Client: The target is the RNA-binding protein KhpA: MTMKMLVETIVKPLVDHPGDVKVTQELCNGEIKYRLTVHPEDVGKVIGKQGKVAKAIRMLLYSVGHHNDENVTLEIQ

The starting nanobody is: QVQLQESGGGSVQPGGSLTLSCAASGYAVRTAINGWFRQAPGKENEGVAAISAGGGTTTYADSVKGRFTISRDNAKDTVYLRMNSLKPEDTAIYYCASILVSREEITVDIYWGQGTQVTVSS

Co-folded model of the target and the binder:
């Protein structure tokens, strides 16, 4: 199981347009960058009040991602 | 108060089998995404297996596909990981996790167990 699939599984129940949910992963300069794309009307649901949903997803990625010599980031668009 | 308790870890020879259990309290396991993660010494955590809320979908890491099976018993609120054909590279601390997603509240809560050691000696 990839972290991409897990993030998709978390996000799809929260949104009105689950078919537009996409997660990509790339390694760049020792950094693992996850990019979460959702329908524009769903961005607020993925961020959550005071950013709490986005924070939970970032903490999951940080806790179980590659982090010894690599940084892990999440962009939401 | 959500709590997760892993059990079933131990030492086995290569080719052996173990079944890990994750007993949940404070919520019903059928309402959450349940997963197993592992961390080998000197390595990063990785996702091993996950089962969707409602149980309709399971996913596995490529390294364990065909050898490991995630399941759950909703009546006992327990999640399982059956591990067959174990290899030395499966040696790790295994953690269960529950991810509670509420569309109504727009929340995601993630709970972890304490971990159980699996050692495959060669």
């Amino acid at each position: 199981m990839t972290m991409k699939m897990l993030v998709e599984t978390i996000v799809k129940p929260l949104v009105d347009h689950p078919g537009d949910v996409k997660v990509t992963q790339e390694l760049c300069n020792g950094e693992i960058k996850y990019r979460l794309t959702v329908h524009p009307e769903d961005v607020g649901k993925v961020i959550g009040k005071q950013g709490k949903v986005a924070k939970a997803i970032r903490m999951l990625l940080y806790s179980v991602g590659h982090h010894n010599d690599e940084n892990v980031t999440l962009e939401i668009q | 108060q959500v709590q997760l308790q892993e059990s079933g870890g131990g030492s086995v020879q290569p080719g052996g089998s173990l079944t890990l259990s994750c007993a949940a309290s404070g919520y019903a396991v059928r309402t959450a995404i349940n997963g197993w993660f592992r961390q080998a010494p000197g390595k990063e955590n990785e996702g091993v297996a996950a089962i969707s809320a409602g149980g309709g979908t399971t996913t596995y890491a490529d390294s364990v596909k065909g050898r490991f099976t995630i399941s759950r018993d909703n009546a006992k609120d327990t999640v399982y990981l059956r591990m067959n054909s174990l290899k030395p590279e499966d040696t790790a601390i295994y953690y269960c996790a529950s991810i509670l997603v509420s569309r109504e509240e727009i929340t995601v809560d993630i709970y972890w167990g304490q971990g159980t050691q699996v050692t495959v000696s060669s």

Consultant: Every structure and binding effect we discuss is computed, not measured.

Client: Numbering sequentially along each chain, the first round changes binder Ile33 to Val and Thr107 to Asp. Which binds more tightly, this variant or the starting design?

Consultant: The starting design is predicted to, so it stays as the template, our best design so far. Its Ile33, in CDR1, rests against target Thr9 and Ile10, while Thr107, in CDR3, grazes target Leu14 and Val53. The variant has no reliable pose. A shorter side chain at 33 or a charge near those nonpolar residues could be responsible.

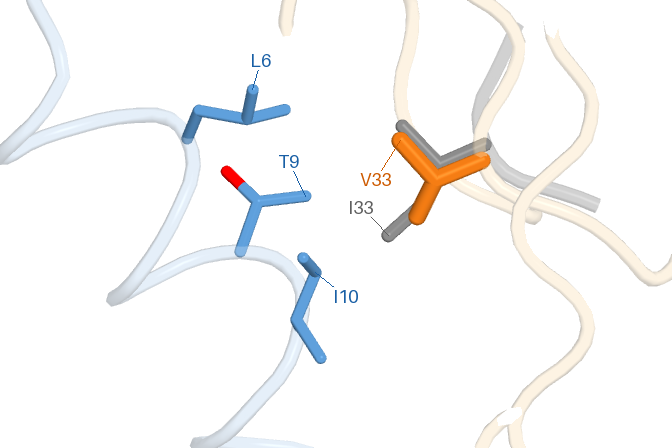
Binder Ile33 to Val beside target Leu6, Thr9 and Ile10, with the old side chain gray, the new one orange and target residues blue. Here and below, any dashes link polar atoms that lie close in one sampled model; the description keeps to bonds found in a majority of the models.

Client: What would you expect from Ile106 to Met?

Consultant: Expect much stronger binding, probably. In CDR3, Ile106 lies against target Lys45. Methionine keeps that contact and also reaches target Leu14, while binder Val101 picks up target Pro13. The longer, unbranched side chain seems to settle onto this surface more easily. Met106 enters the template.

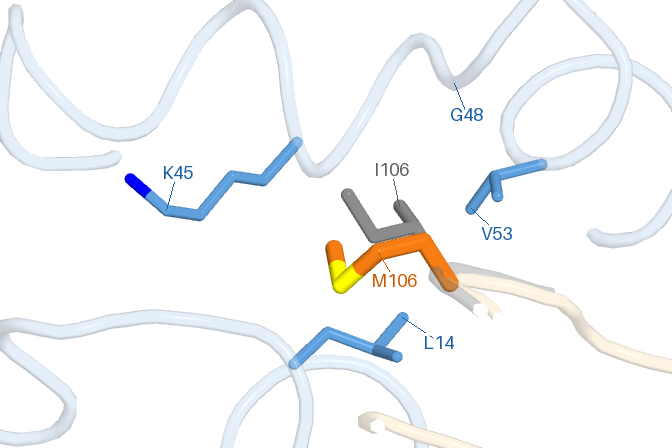
Binder Ile106 to Met among target Leu14, Lys45, Gly48 and Val53.

Client: How would you categorise Ile33 to Phe with Arg103 to Phe: affinity-enhancing, reducing or neutral?

Consultant: Sharply affinity-reducing, by prediction. The template's Arg103, in CDR3, hydrogen-bonds to the backbone of target Pro13 and Val15 and forms a salt bridge with target Asp16. Phenylalanine's side chain can do neither, and a ring at 33 may crowd target Thr9 and Ile10. With no dependable pose, both explanations are conjecture.

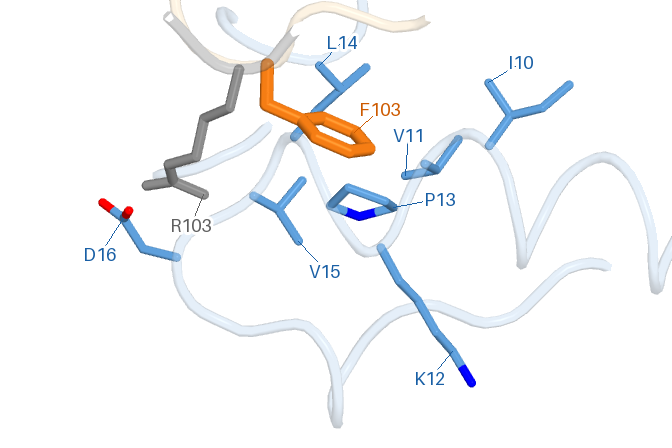
Binder Arg103 to Phe, overlaid on the template's pose, with target residues Ile10 through Asp16.

Client: Is Arg103 to Thr with Ile110 to Gly an upgrade?

Consultant: No, it's a large predicted downgrade, and the variant cannot be placed with confidence. Threonine lacks the charge and reach that arginine offers target Asp16. Glycine removes the CDR3 side chain that leans on target Leu60. Either loss could matter, and this round cannot separate them.

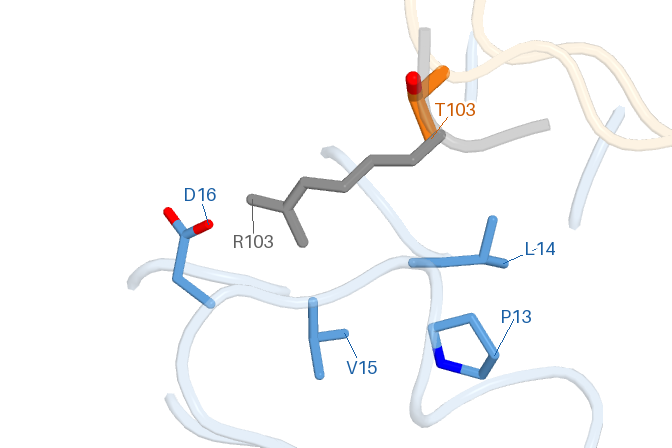
Binder Arg103 to Thr near target Pro13, Leu14, Val15 and Asp16.

Client: Does Gly55 to Asp with Arg103 to Lys help or hurt?

Consultant: Neither, as modelled, so the template stays. Lysine keeps the salt bridge to target Asp16 and lies along target Pro13 and Leu14, though arginine's backbone hydrogen bonds are gone. Position 55, in CDR2, makes no lasting contact either way. Binder Trp112 gains target Val64, while binder Met106 loses target Leu14. This suggests that positive charge at 103 matters more than those particular hydrogen bonds.

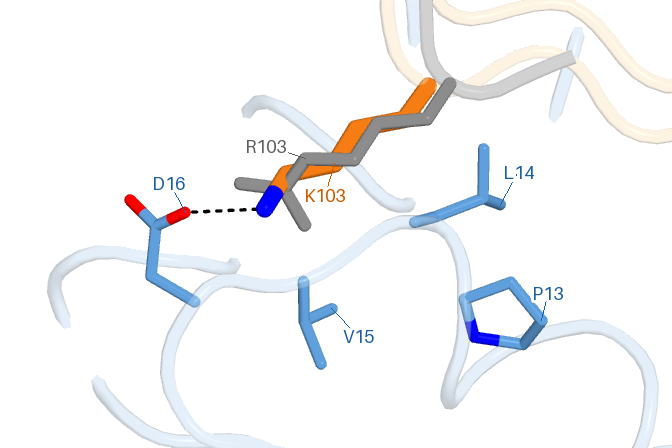
Binder Arg103 to Lys near target Pro13, Leu14, Val15 and Asp16.

Client: Does Ser102 to Ala strengthen or weaken the complex?

Consultant: It is predicted to weaken it greatly. The contacts don't explain this, since both residues only brush target Leu14. The serine hydroxyl might help hold CDR3 in shape, but that is a guess.

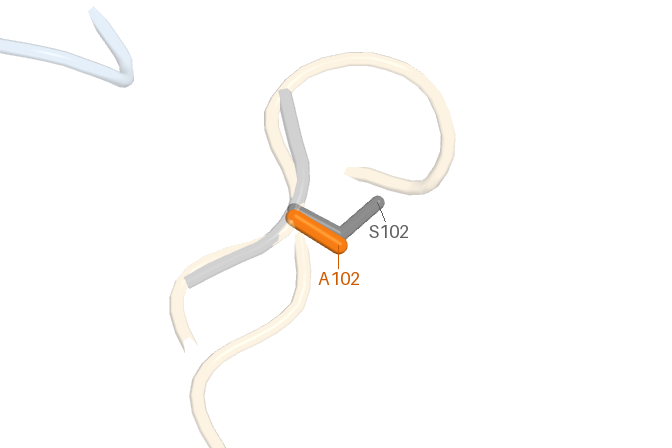
Binder Ser102 to Ala, with no target residue close enough to be drawn.

Client: Compare the Ile33 to Tyr variant with the template. Which binds more tightly?

Consultant: The template does, by a wide predicted margin. Isoleucine fits against Thr9 and Ile10 on a target helix, whereas the tyrosine variant finds no convincing placement. There may be too little room for an aromatic ring, which would also fit the earlier round containing Phe33.

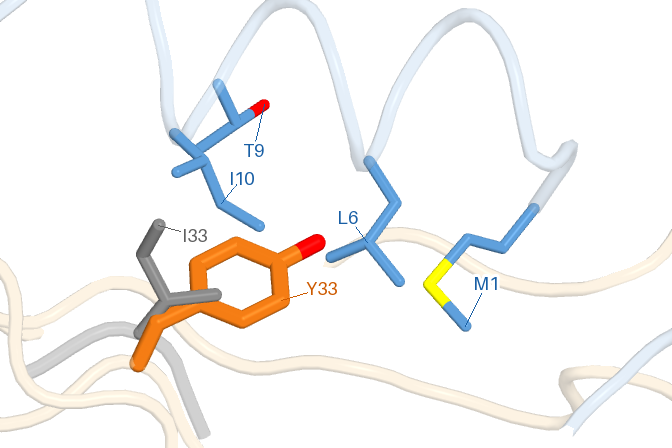
Binder Ile33 to Tyr beside target Met1, Leu6, Thr9 and Ile10.

Client: What should I expect if Thr107 to Phe is applied?

Consultant: Expect far weaker binding, likely. Threonine only skims target Leu14 and Val53, but light contact need not mean there is a cavity to fill. The ring could clash or distort CDR3, although the pose is too uncertain to tell.

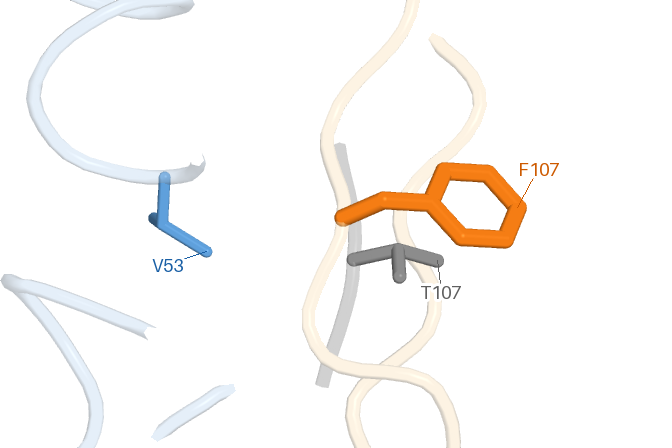
Binder Thr107 to Phe near target Val53.

Client: Which category fits Ala50 to Tyr with Arg103 to Ile?

Consultant: Affinity-reducing, as computed. Ile103 touches target Pro13 but gives up arginine's hydrogen bonds and salt bridge. In CDR2, Ala50 meets target Met1, whereas Tyr50 meets target Thr2 and Leu6. Binder Phe37 and Tyr60 also lose hold of target Met1, binder Val101 loses target Pro13, and binder Glu44 comes near the like-charged target Glu70. Both ends of the interface are disturbed, so neither substitution can take all the blame.

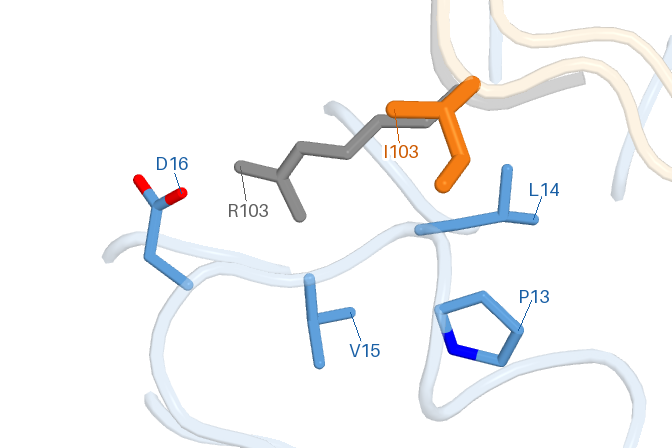
Binder Arg103 to Ile near target Pro13, Leu14, Val15 and Asp16.

Client: Is Gly54 to Tyr with Met106 to Asn an upgrade over the template?

Consultant: Yes, it's a predicted upgrade, and both substitutions are carried forward. Asn106 trades methionine's packing against target Leu14 and Lys45 for a hydrogen bond to that lysine's backbone. An amide suits an accessible backbone group, which may explain the gain. Position 54, in CDR2, has no stable contact before or after, but an indirect contribution from tyrosine remains possible.

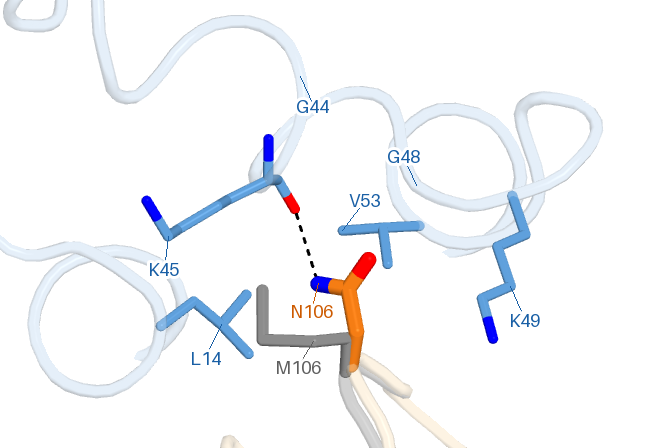
Binder Met106 to Asn among target Leu14, Gly44, Lys45, Gly48, Lys49 and Val53.

Client: Does Asn106 to Gly with Thr107 to Ser help or hurt?

Consultant: It hurts predicted binding. Gly106 loses the hydrogen bond to target Lys45 and merely grazes target Val53. Ser107 keeps threonine's faint contact with target Leu14 and Val53. Binder Arg103 also loses its hydrogen bond to target Pro13, so trimming these neighbours together may loosen the loop more widely.

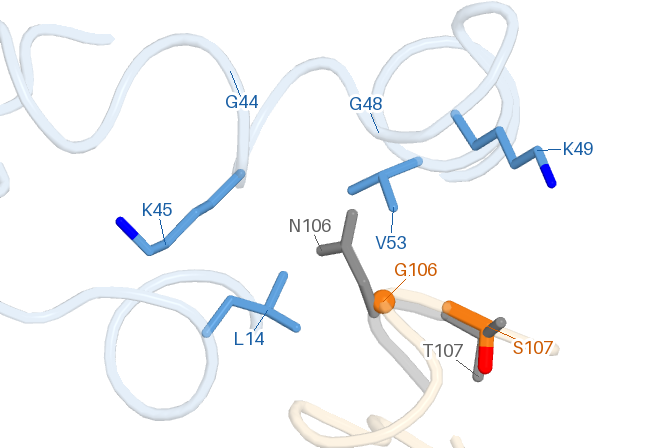
Binder Asn106 to Gly and Thr107 to Ser among target Leu14, Gly44, Lys45, Gly48, Lys49 and Val53.

Client: Would Val108 to Leu strengthen the complex or weaken it?

Consultant: Weaken it considerably, the prediction says. Val108, in CDR3, nestles against Ile10 and Ala56, both on target helices. Leucine is also hydrophobic, but it is longer and branches farther from the backbone, and no trustworthy pose emerges. I infer that shape matters here as well as hydrophobicity.

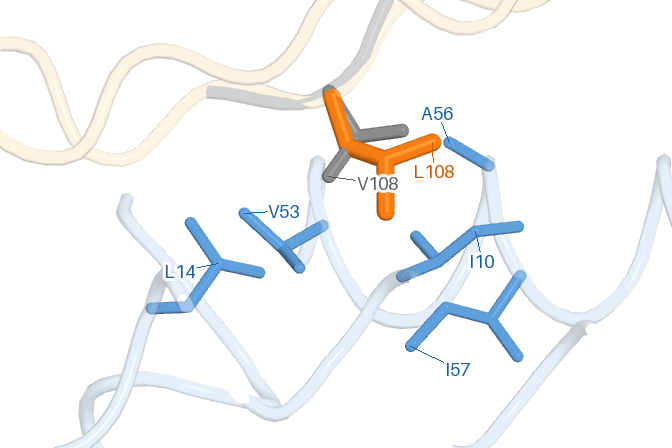
Binder Val108 to Leu among target Ile10, Leu14, Val53, Ala56 and Ile57.

Client: Which binds more tightly, the template or a variant with just Ile33 to Val?

Consultant: The template, according to the prediction. Valine still touches target Thr9 but no longer reaches target Ile10, so isoleucine's extra carbon appears to supply useful hydrophobic contact. Taken with the aromatic variants, this points to a narrow size preference at 33.

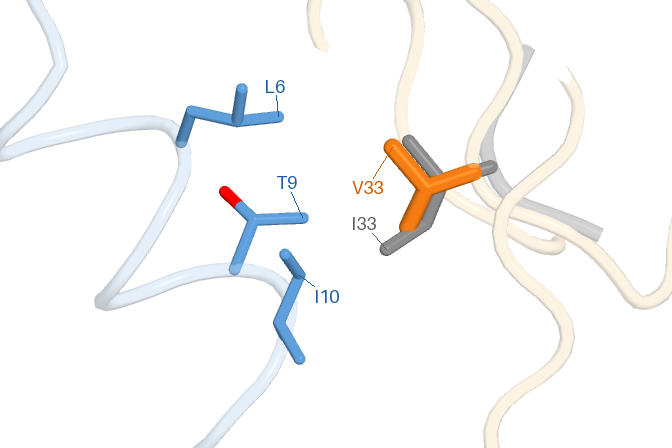
Binder Ile33 to Val beside target Leu6, Thr9 and Ile10.

Client: What would you expect from Ser52 to Thr with Gly55 to Asp?

Consultant: Expect stronger binding, probably, and both CDR2 substitutions join the template. Ser52 has no persistent contact, while Thr52 just brushes target Thr9. Asp55, like the glycine before it, has no steady partner on the target. So little contact hardly explains the gain. An effect on loop shape is possible, and neither substitution is tried alone.

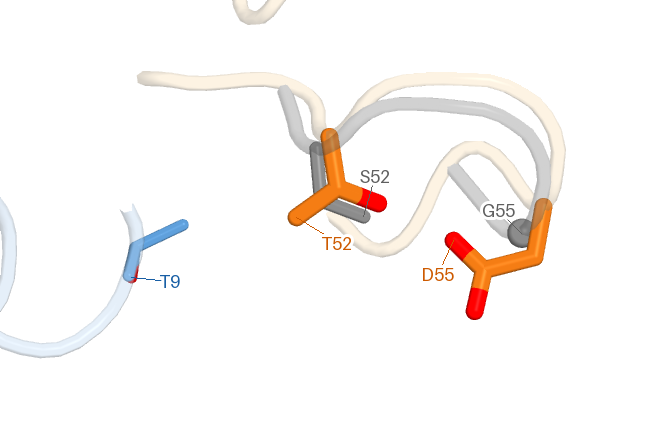
Binder Ser52 to Thr and Gly55 to Asp with target Thr9.

Client: Is Thr59 to Trp affinity-enhancing, reducing or neutral?

Consultant: Strongly affinity-reducing, as modelled. Thr59, in CDR2, sits against target Met5, but tryptophan contacts target Val64 instead. Binder Tyr60 loses its backbone-to-backbone hydrogen bond with target Met1, binder Phe37 loses that same methionine, and binder Glu44 loses target His67. The bulky ring seems to displace the target's N-terminus from the binder.

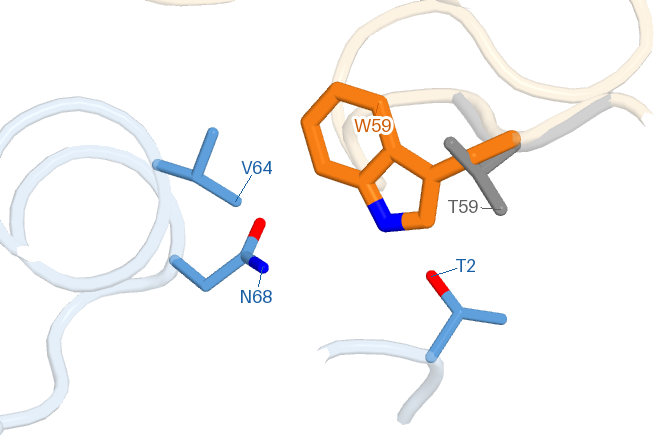
Binder Thr59 to Trp, with the old binder overlaid on the new pose, near target Thr2, Val64 and Asn68.

Client: Would Val101 to Asn with Ile110 to Leu be an upgrade?

Consultant: No, it's a steep predicted downgrade, without a credible pose. In the template's CDR3, Val101 covers target Ile10 and Leu14, and Ile110 covers target Ala56 and Leu60. Asparagine would put a polar amide against nonpolar side chains, and leucine's different branching may fit less well. Their separate costs are unknown.

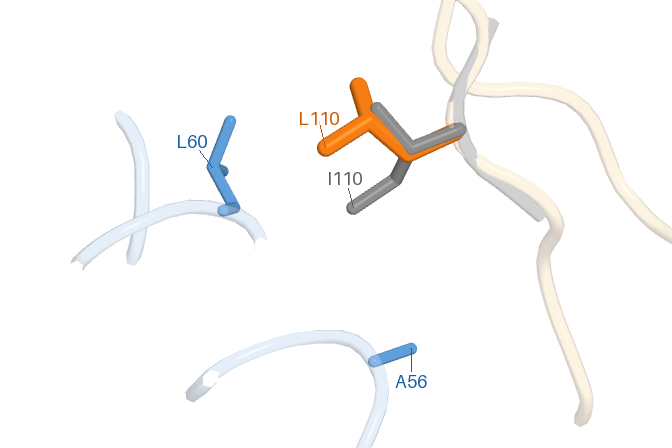
Binder Ile110 to Leu, overlaid on the template's pose, beside target Ala56 and Leu60.

Client: Does Ile110 to Pro help or hurt?

Consultant: It hurts badly in the prediction. Proline loses target Ala56 and scarcely reaches target Leu60. Binder Ile99 also parts from target Leu6, and binder Glu44 from target His67. Proline restricts the backbone and lacks an amide hydrogen, which may be why the disruption spreads.

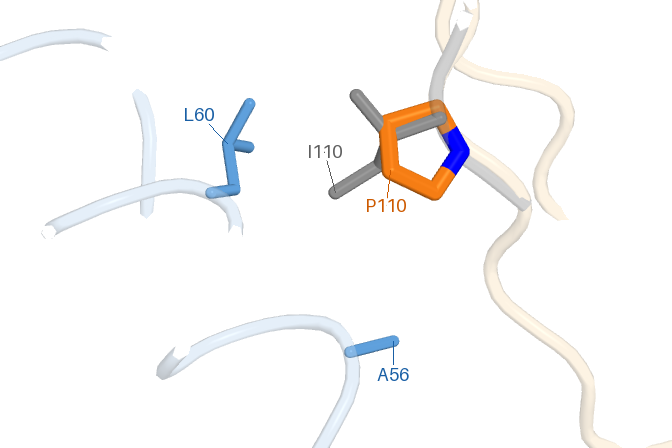
Binder Ile110 to Pro beside target Ala56 and Leu60.

Client: Does Ile99 to Leu with Val108 to Tyr strengthen or weaken the complex?

Consultant: It is computed to weaken it severely, leaving the pose unresolved. Ile99, in CDR3, presses on target Leu6 and Ile10, and Val108 shares that Ile10. Since even leucine fares poorly at 108, tyrosine is plausibly too big, though the substitution at 99 may add its own cost.

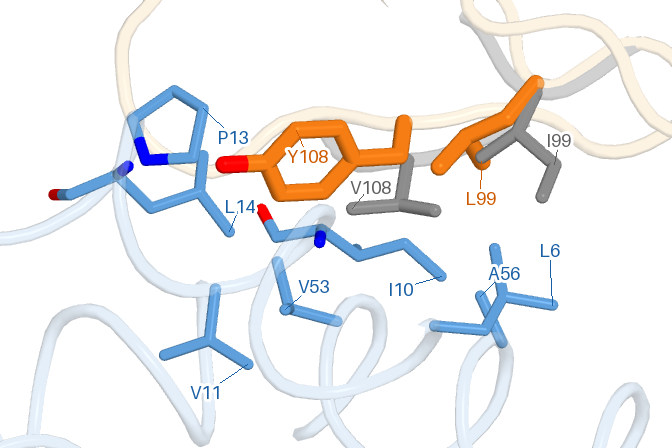
Binder Val108 to Tyr and Ile99 to Leu, overlaid on the template's pose, among target Leu6, Ile10, Val11, Pro13, Leu14, Val53 and Ala56.

Client: Compare Val108 to Arg with the template. Which binds more tightly?

Consultant: The template is predicted to, by far. The variant adopts a different pose, with Arg108 away from target Ile10 and Ala56. On the target, it now lies against Leu14 and Lys45, hydrogen-bonds to the backbone of Leu14, pairs backbones with Lys49 and forms a salt bridge with Asp16. It also sits near the positive charge of target Lys45. Valine's snug nonpolar site apparently cannot house a long, charged side chain, and the new contacts do not seem to compensate.

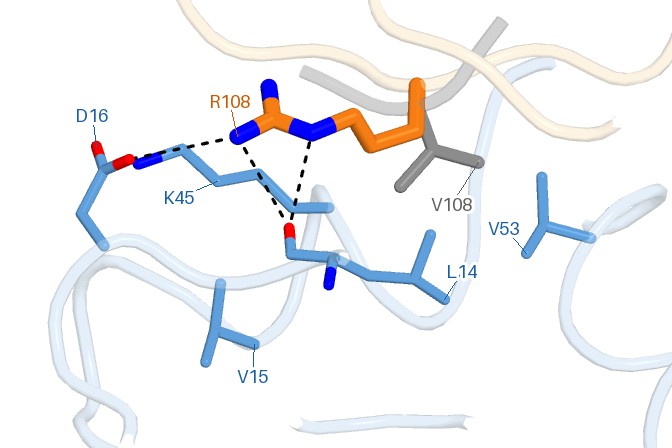
Binder Val108 to Arg, with the old binder overlaid on the new pose, among target Leu14, Val15, Asp16, Lys45 and Val53.

Client: Which design comes out best overall?

Consultant: The one carrying Ser52 to Thr, Gly54 to Tyr, Gly55 to Asp and Ile106 to Asn, reached by way of methionine. It is predicted to bind far better than the start, and its interface is modelled with confidence.

Its sequence is: QVQLQESGGGSVQPGGSLTLSCAASGYAVRTAINGWFRQAPGKENEGVAAITAYDGTTTYADSVKGRFTISRDNAKDTVYLRMNSLKPEDTAIYYCASILVSREENTVDIYWGQGTQVTVSS

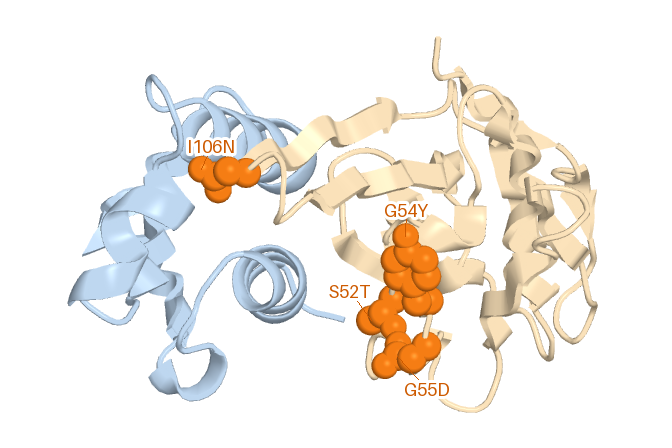
The whole final complex, with the target pale blue, the binder pale orange and side chains that differ from the start as orange spheres.

Client: So what does this target want from a binder?

Consultant: The predictions favor closely fitting hydrophobic side chains over the target's helices. Binder Ile33, Ile99, Val101 and Val108 surround target Ile10, while binder Ile110 covers target Ala56 and Leu60. Framework Phe37 and Trp112 extend that surface to target Val64, though neither is varied. Small residues at binder positions 50 and 59 appear to leave room for target Met1 to pair with the backbone of binder Tyr60.

Around that core, they favor arginine or possibly lysine at 103, facing target Asp16. At 106, methionine beats isoleucine, and asparagine, bonded to the backbone of target Lys45, does better still when accompanied by binder Tyr54. Binder Thr52 and Asp55 are favored as a pair, and Ser102 and Thr107 are worth keeping despite their slight contact.

They argue against aromatic rings at 33, 59 and 107, anything larger than valine at 108, valine at 33 and proline at 110. Uncharged residues at 103 and a polar one at 101 also look unfavorable, though that evidence comes only from paired substitutions.